Designing a minibinder against a DUF2007 domain-containing protein

The binder covers a largely nonpolar surface on a DUF2007 domain-containing protein from Clostridia incertae sedis. Two helices of the target form most of this surface, with an acidic loop running along one edge. The binder, 90 residues long, lays its first and third helices across it. All structures and binding effects described here are computed, not measured, and the predictions could be mistaken.

Target sequence: MLYCPRCSLLAEGTCPQCGGKVREPRENDPVLFARTDALHAAMLEPLLEEEQIPSSRGATVGAAFAMDGGMPMEEIRLYVPYGAYARALELLETIEGAPADEP

Starting binder sequence: NNPLSRRTKREKQKMLEILRIAAIFISRNMERVKDEELKREFMEAFDEAIELYKELKNVTDEKEFEVLKKRYRALMRRVAKLIMKIKASQ

A model of the two together, with the target as the first chain:
């Protein structure tokens, strides 16, 4: 597993987003771990904080302004240090797998 | 004229939308909880979401908004922990 420092993405070869060079990830490298909605982000951030995992949001891109019809308006991108990536994914799966949206 | 800043007004509107969605989310998860104690905790979170929505909708003071924002963050934490409890009980 390699890391694109330009895009903050984990990759197996070249960066899937920019095609650029990748390197070994370092413990404190910020890694994109979630593309989610505003509610799930609002729930994930305090969970990460409780486990002393710093997190941040990526800059909002213009496409988020086009949502209408009652759908979530904004894609939220969340980043954590690589050392916490596996745990952050576990929390994400738990929160997004909750039965609220299932039959 | 609302004395809140434009930035605060935008933040308030986002929080109101999230609270509306959160109330539905809490209610849906509560329906599938079998443990009575956990169900009661979901009911309490739902009631807080409704109450906070009402207070936030009517706020006009920046200082009061900051107090409501702290309650909002506490509510989101509480909902997240309730979801974690459902997972732990499976």
């Amino acid at each position: 597993m390699l890391y694109c420092p330009r895009c903050s993405l984990l990759a197996e070869g070249t960066c899937p987003q920019c095609g650029g060079k990748v390197r070994e990830p370092r413990e404190n490298d910020p890694v994109l771990f979630a593309r989610t909605d505003a509610l799930h982000a609002a729930m994930l951030e305090p969970l990460l904080e409780e486990e002393q995992i710093p997190s941040s949001r990526g800059a909002t891109v213009g496409a988020a302004f086009a949502m209408d019809g009652g759908m979530p308006m904004e894609e939220i991108r969340l980043y954590v240090p690589y050392g916490a990536y596996a745990r952050a994914l576990e929390l994400l799966e738990t929160i997004e797998g909750a039965p609220a949206d299932e039959p | 004229n609302n004395p809140l800043s434009r930035r605060t007004k935008r933040e308030k509107q986002k929080m109101l939308e999230i609270l509306r969605i959160a109330a539905i989310f809490i209610s849906r998860n509560m329906e599938r909880v079998k443990d009575e104690e956990l169900k009661r905790e979901f009911m309490e979170a739902f009631d807080e979401a409704i109450e906070l929505y009402k207070e936030l909708k009517n706020v006009t003071d920046e200082k009061e908004f900051e107090v409501l924002k702290k309650r909002y963050r506490a509510l989101m934490r509480r909902v997240a922990k309730l979801i974690m409890k459902i997972k732990a009980s499976q």

At the outset, the binder's first helix rests Ile18, Ile21 and Phe25 against target Leu39. Along its third helix, Val79 and Ala80 meet target Met43, and Met84 reaches target Leu47, Leu91 and Thr94. Each candidate is made from the reference, the best design so far, and compared with it. Changes are always to the binder.

The first candidate changes arginine 77 to tyrosine in the third helix, where the arginine lies against target Pro46. The variant looks, in the model, like a better binder than the starting design and becomes the reference. Tyr77 keeps the Pro46 contact, extends to target Glu50 and hydrogen bonds to it, although binder Asn29 slips off target Pro99. The ring probably covers the proline well while placing its hydroxyl near the carboxylate.

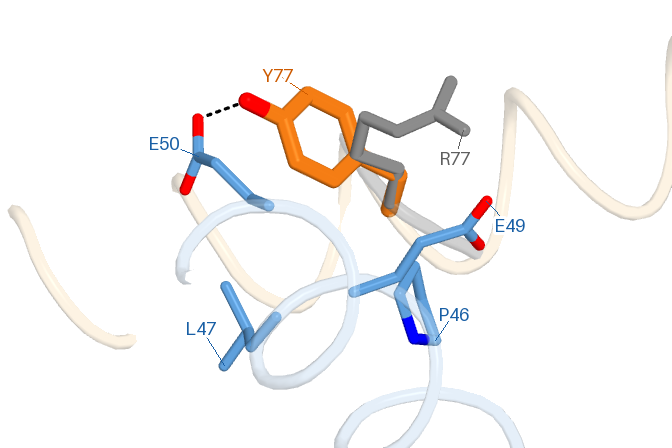
Arginine 77 to tyrosine near target Pro46, Leu47, Glu49 and Glu50, with the old side chain gray, the new one orange and target residues blue. In every panel, a dashed line is a polar contact in that particular model; only those that persist from model to model count as bonds in the text.

The next candidate combines glutamate 17 to asparagine with tyrosine 77 to asparagine. Glu17, in the first helix, only grazes target Pro72, while Tyr77 holds Pro46 and Glu50. Predicted binding trails that of the reference by a wide margin, and the pair is dropped. The model finds no reliable placement for the binder. A short, polar asparagine at 77 would cover the proline poorly, but the change at 17 may contribute too.

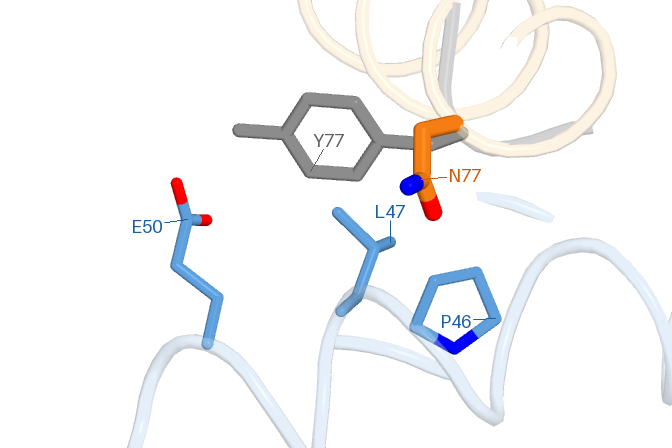
Tyrosine 77 to asparagine, overlaid on the earlier pose, near target Pro46, Leu47 and Glu50.

Arginine 28 to alanine comes with tyrosine 77 to leucine. Arg28, in the first helix, has no consistent target contact, and Tyr77 still meets Pro46 and Glu50. Applied to this binder, the changes yield a predicted tighter binder, and both pass into the reference. Ala28 makes no lasting contact either. Leu77 gives up the hydrogen bond but touches target Leu47 as well as Pro46 and Glu50. Binder Asn29 returns to target Pro99, binder Arg73 forms a salt bridge with target Glu49, and binder Met76 reaches target Met43. Broader nonpolar packing is a plausible cause, though neither change is tested alone.

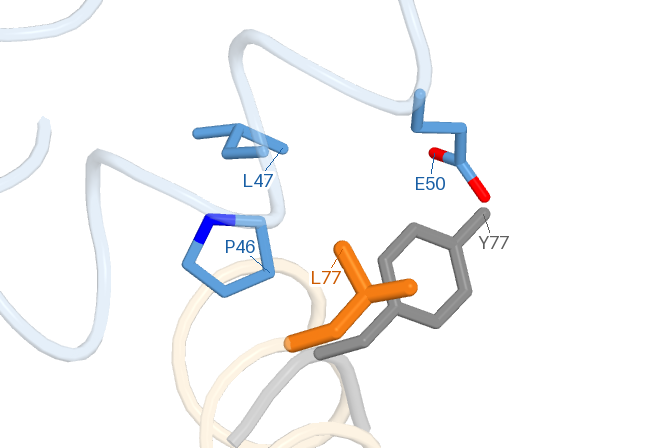
Tyrosine 77 to leucine beside target Pro46, Leu47 and Glu50.

Phenylalanine 25 to leucine is paired with leucine 77 to valine. Phe25 spans target Leu39, Met43 and Ala100, and Leu77 spans Pro46, Leu47 and Glu50. This variant looks like a worse binder in the prediction, so the reference stands. Leu25 retains only Leu39 and Val77 only Pro46. Among the surrounding shifts, binder Ile83 trades target Ile95 for Met43. Both replacements are still hydrophobic, which suggests that reach matters at one or both positions.

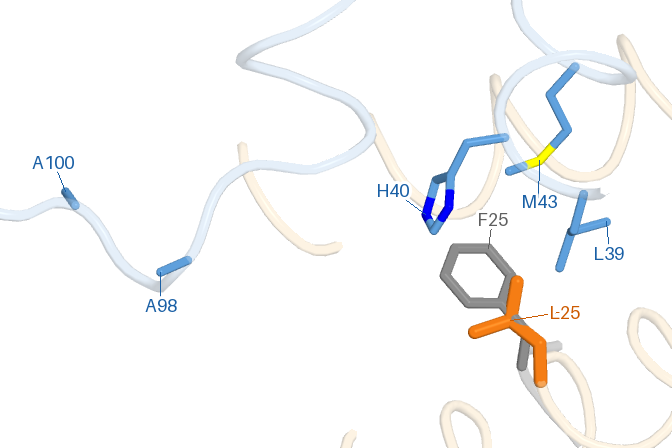
Phenylalanine 25 to leucine among target Leu39, His40, Met43, Ala98 and Ala100.

Another candidate alters the third helix with tyrosine 72 to methionine, isoleucine 83 to proline and lysine 87 to glutamine. Tyr72 brushes target Ala42, and Ile83 sits against target Ile95 and Ala98. Lys87 lies along target Thr94 and hydrogen bonds to the backbone of target Gly97. Computed binding falls far behind that of the reference, and none of these is kept. No dependable complex emerges. Proline is the likeliest culprit, since it lacks the amide hydrogen a helix needs, but the three effects cannot be separated.

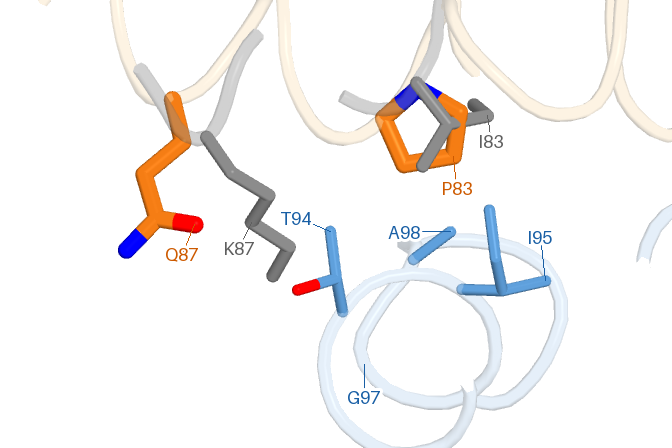
Isoleucine 83 to proline and lysine 87 to glutamine, overlaid on the earlier pose, near target Thr94, Ile95, Gly97 and Ala98.

Asparagine 29 to aspartate and lysine 87 to arginine act at the loop edge, where Asn29 touches target Pro99 and Lys87 touches Thr94 and Gly97. Together they yield what is expected to be a looser binder and are set aside. Asp29 loses the proline, while Arg87 moves its hydrogen bond to the backbone of Thr94 and leaves Gly97. A new negative charge may be unwelcome near target Asp101 and Glu102, or the bulkier arginine may fit less well.

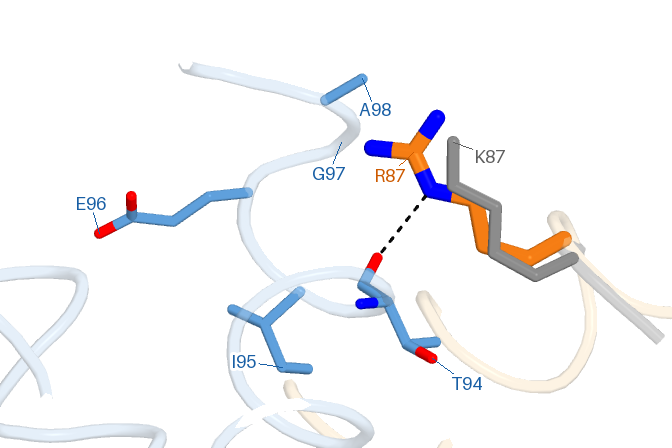
Lysine 87 to arginine beside target Thr94, Ile95, Glu96, Gly97 and Ala98.

Glutamate 31 to arginine and arginine 32 to glutamate swap neighboring charges in the first helix. Glu31 has no regular partner on the target, whereas Arg32 lies against Pro99 and forms a salt bridge with Glu102. The modelled variant looks like neither a better nor a worse binder, and the reference is unchanged. Neither new residue holds a target contact, and binder Asn29 leaves Pro99. These peripheral contacts seem to contribute little, perhaps because water competes for exposed charges.

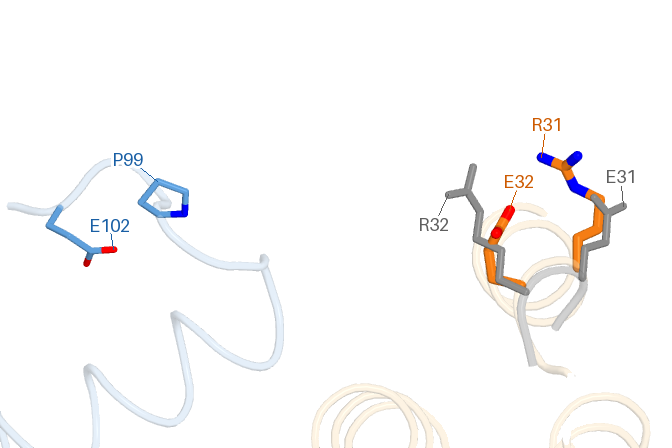
Arginine 32 to glutamate and glutamate 31 to arginine near target Pro99 and Glu102.

The following candidate carries asparagine 29 to glutamine, arginine 73 to tyrosine and valine 79 to isoleucine. The old residues respectively touch target Pro99, form a salt bridge with target Glu49 and rest on target Met43. Predicted binding resembles that of the reference, which stays in place. Gln29 loses Pro99, Tyr73 only skims target Pro46, and Ile79 keeps Met43. Binder Ile83 gains Met43 and binder Gln90 gains Pro99. The salt bridge appears dispensable, unless these gains mask its loss.

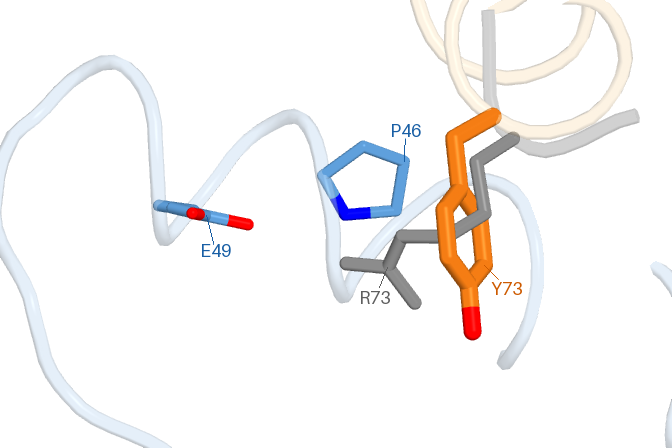
Arginine 73 to tyrosine near target Pro46 and Glu49.

Lysine 57 to glutamate reverses a charge in the second helix, at a position with no stable target contact. The change yields a binder computed to be equivalent to the reference and is not adopted. Glu57 also stays clear of the target, which probably explains why its charge matters so little.

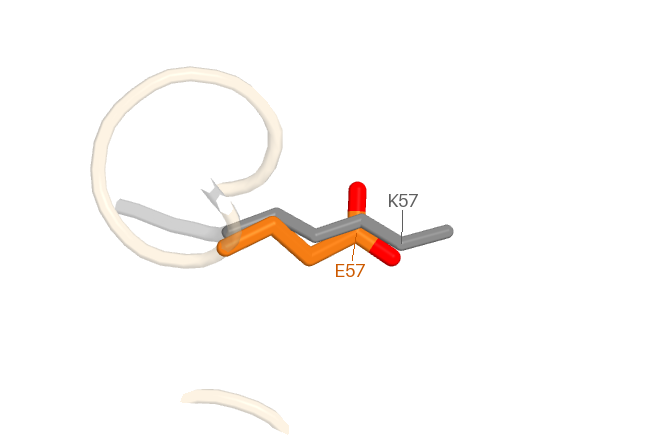
Lysine 57 to glutamate, with no target residue close enough to be drawn.

Phenylalanine 25 to isoleucine, leucine 77 to proline and lysine 81 to valine are tried together. Phe25 covers target Leu39, Met43 and Ala100, Leu77 covers target Pro46, Leu47 and Glu50, and Lys81 forms a salt bridge with Glu50. The variant looks like a far worse binder in the model and is discarded. Its position on the target is uncertain. Losing the ring, putting proline in a helix and removing the charge could each do harm.

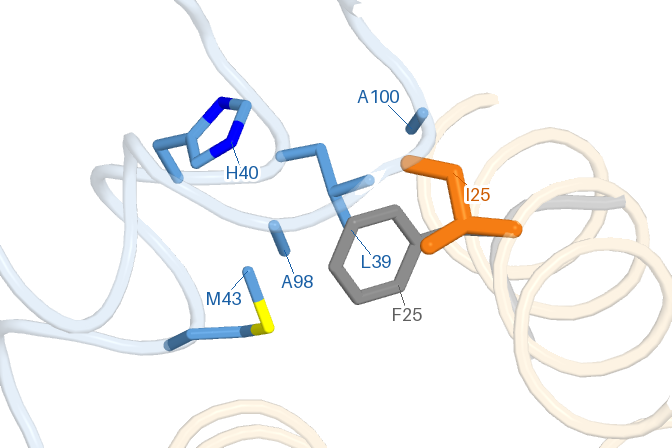
Phenylalanine 25 to isoleucine, overlaid on the earlier pose, among target Leu39, His40, Met43, Ala98 and Ala100.

Alanine 22 to valine enlarges a first-helix residue that just reaches target Leu39. Expected binding is much like that of the reference, so alanine stays. Val22 now packs against Leu39. There seems to be room for it, but little to gain on a leucine that the binder already covers.

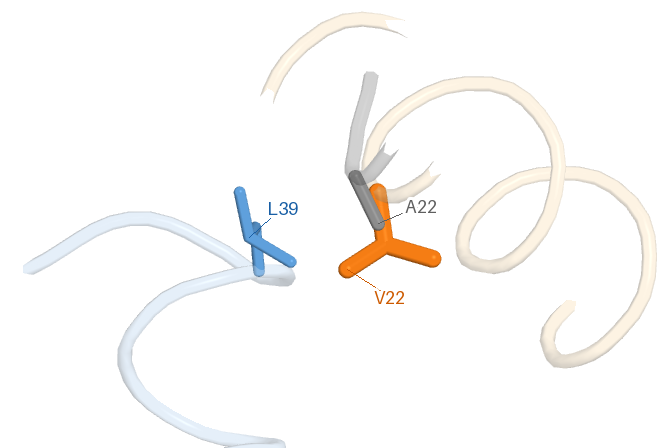
Alanine 22 to valine beside target Leu39.

Lysine 81 to phenylalanine replaces the third-helix residue that pairs with target Glu50. On its own, this change yields a far looser binder by prediction, and the lysine is retained. The model cannot settle on a bound arrangement. The loss of the salt bridge, the arrival of a rigid nonpolar ring beside the carboxylate, or both may be responsible.

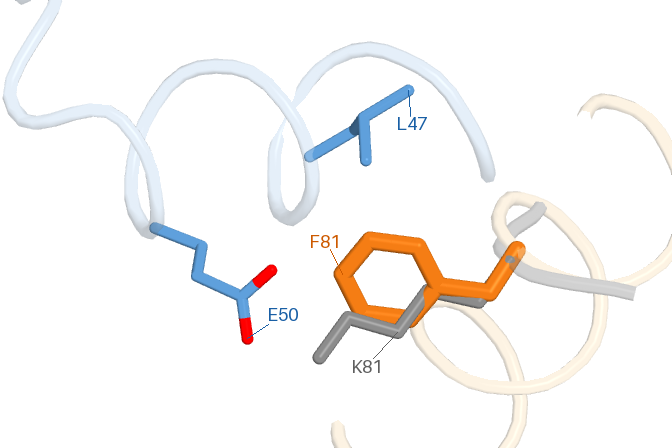
Lysine 81 to phenylalanine, overlaid on the earlier pose, near target Leu47 and Glu50.

Glutamate 17 to valine accompanies alanine 80 to leucine. Glu17 lightly touches target Gly70 and Pro72, and Ala80 sits against target Met43 in the middle of the interface. The modelled variant looks like a much worse binder, and the reference holds. No trustworthy pose results. Leucine may be too large where the helices approach closely, although a role for position 17 cannot be excluded.

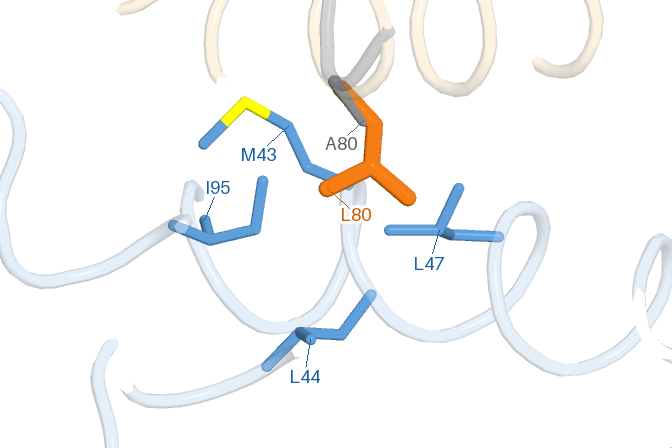
Alanine 80 to leucine, overlaid on the earlier pose, among target Met43, Leu44, Leu47 and Ile95.

Isoleucine 50 to valine, tyrosine 72 to phenylalanine and leucine 77 to arginine form another candidate. Ile50, in the second helix, has no persistent target contact, Tyr72 grazes target Ala42, and Leu77 meets target Pro46, Leu47 and Glu50. Computed binding trails that of the reference, and the set is dropped. Val50 and Phe72 behave much like their predecessors. Arg77 keeps Pro46 and forms a salt bridge with target Glu49 but loses Leu47 and Glu50, while binder Met76 leaves target Met43. The new charge pair probably fails to repay the lost packing, in line with the earlier gain on replacing this arginine.

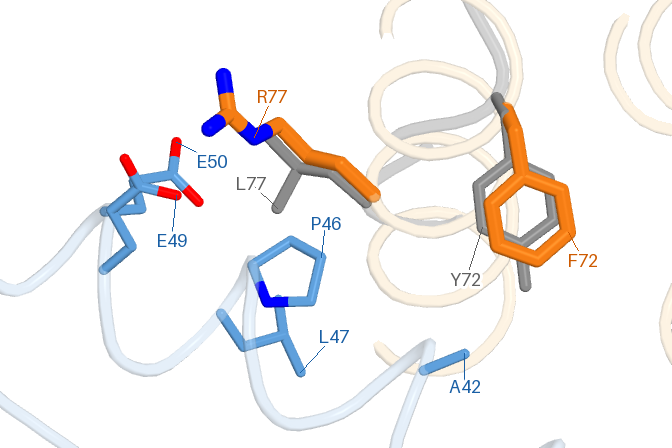
Leucine 77 to arginine and tyrosine 72 to phenylalanine near target Ala42, Pro46, Leu47, Glu49 and Glu50.

Alanine 80 to phenylalanine alters only the residue that rests against target Met43. It yields a binder predicted to be far looser, so alanine remains. The model offers no convincing complex. Here the effect belongs to position 80 alone, and together with the leucine candidate it suggests that a large side chain wedges the two proteins apart.

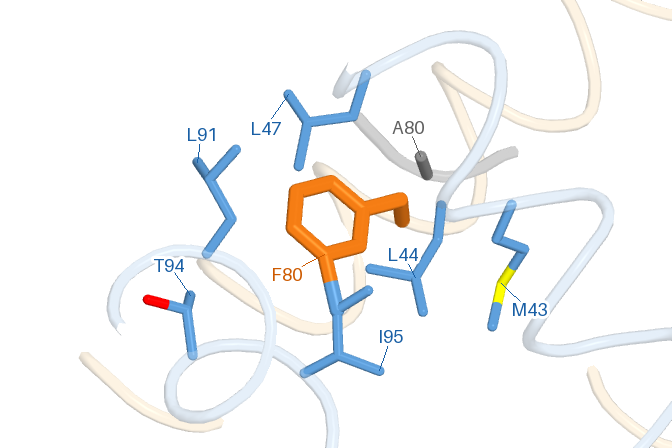
Alanine 80 to phenylalanine, overlaid on the earlier pose, among target Met43, Leu44, Leu47, Leu91, Thr94 and Ile95.

Isoleucine 21 to lysine joins glutamate 31 to lysine and lysine 87 to alanine. Ile21 lies against target Leu39 and Pro72, Glu31 has no steady partner, and Lys87 touches target Thr94 and Gly97, hydrogen bonding to the glycine's backbone. The variant looks like a better binder in the prediction and becomes the reference. The new residues make only faint contacts, Lys21 with Leu39, Lys31 with target Glu102 and Ala87 with Thr94. Elsewhere, binder Ile18 gains target Ala42, binder Ile24 gains target Asp101, and binder Ile83 gains Thr94. Direct contacts do not explain the result. A slight reseating of the helices or added positive charge near the acidic loop may help, but no single change can be credited.

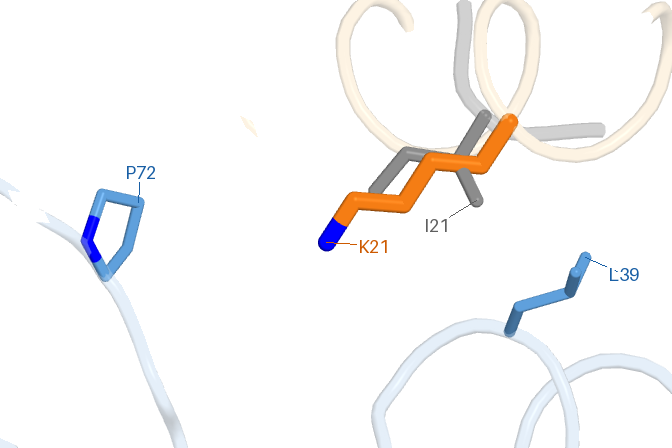
Isoleucine 21 to lysine near target Leu39 and Pro72.

This candidate is the best design overall, with a confidently modelled interface and predicted binding far better than at the start. It differs from the starting binder at Lys21, Ala28, Lys31, Leu77 and Ala87.

Final binder sequence: NNPLSRRTKREKQKMLEILRKAAIFISANMKRVKDEELKREFMEAFDEAIELYKELKNVTDEKEFEVLKKRYRALMLRVAKLIMKIAASQ

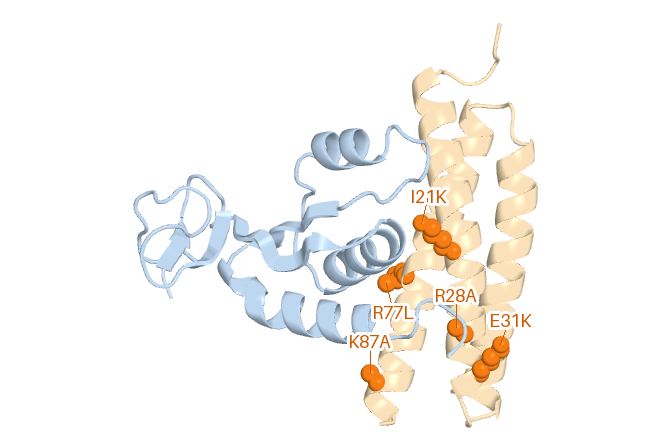
The final complex, with the target pale blue, the binder pale orange and side chains that differ from the start as orange spheres.

The predictions favor a binder that covers this target's nonpolar surface with side chains of well-matched size. On the binder's first helix, Ile18 covers target Ala38, Leu39 and Ala42, while an aromatic ring at 25 spans from target Leu39 and Met43 to the loop. On the third helix, hydrophobic residues at 76 and 79 meet target Met43, and Ile83 and Met84 cover the patch formed by target Leu47, Leu91, Thr94 and Ile95. Binder position 77 does best with leucine reaching across target Pro46, Leu47 and Glu50. Position 80 is best kept as small as alanine, and position 81 as a lysine facing Glu50.

The predictions argue against bulk at binder position 80, a ring at 81 and, on evidence from combined changes, shorter side chains at 25 or 77 and proline in the contacting helix. Peripheral polar contacts from binder positions 32, 73 and 87 appear more negotiable, and an added contact does not by itself improve predicted binding.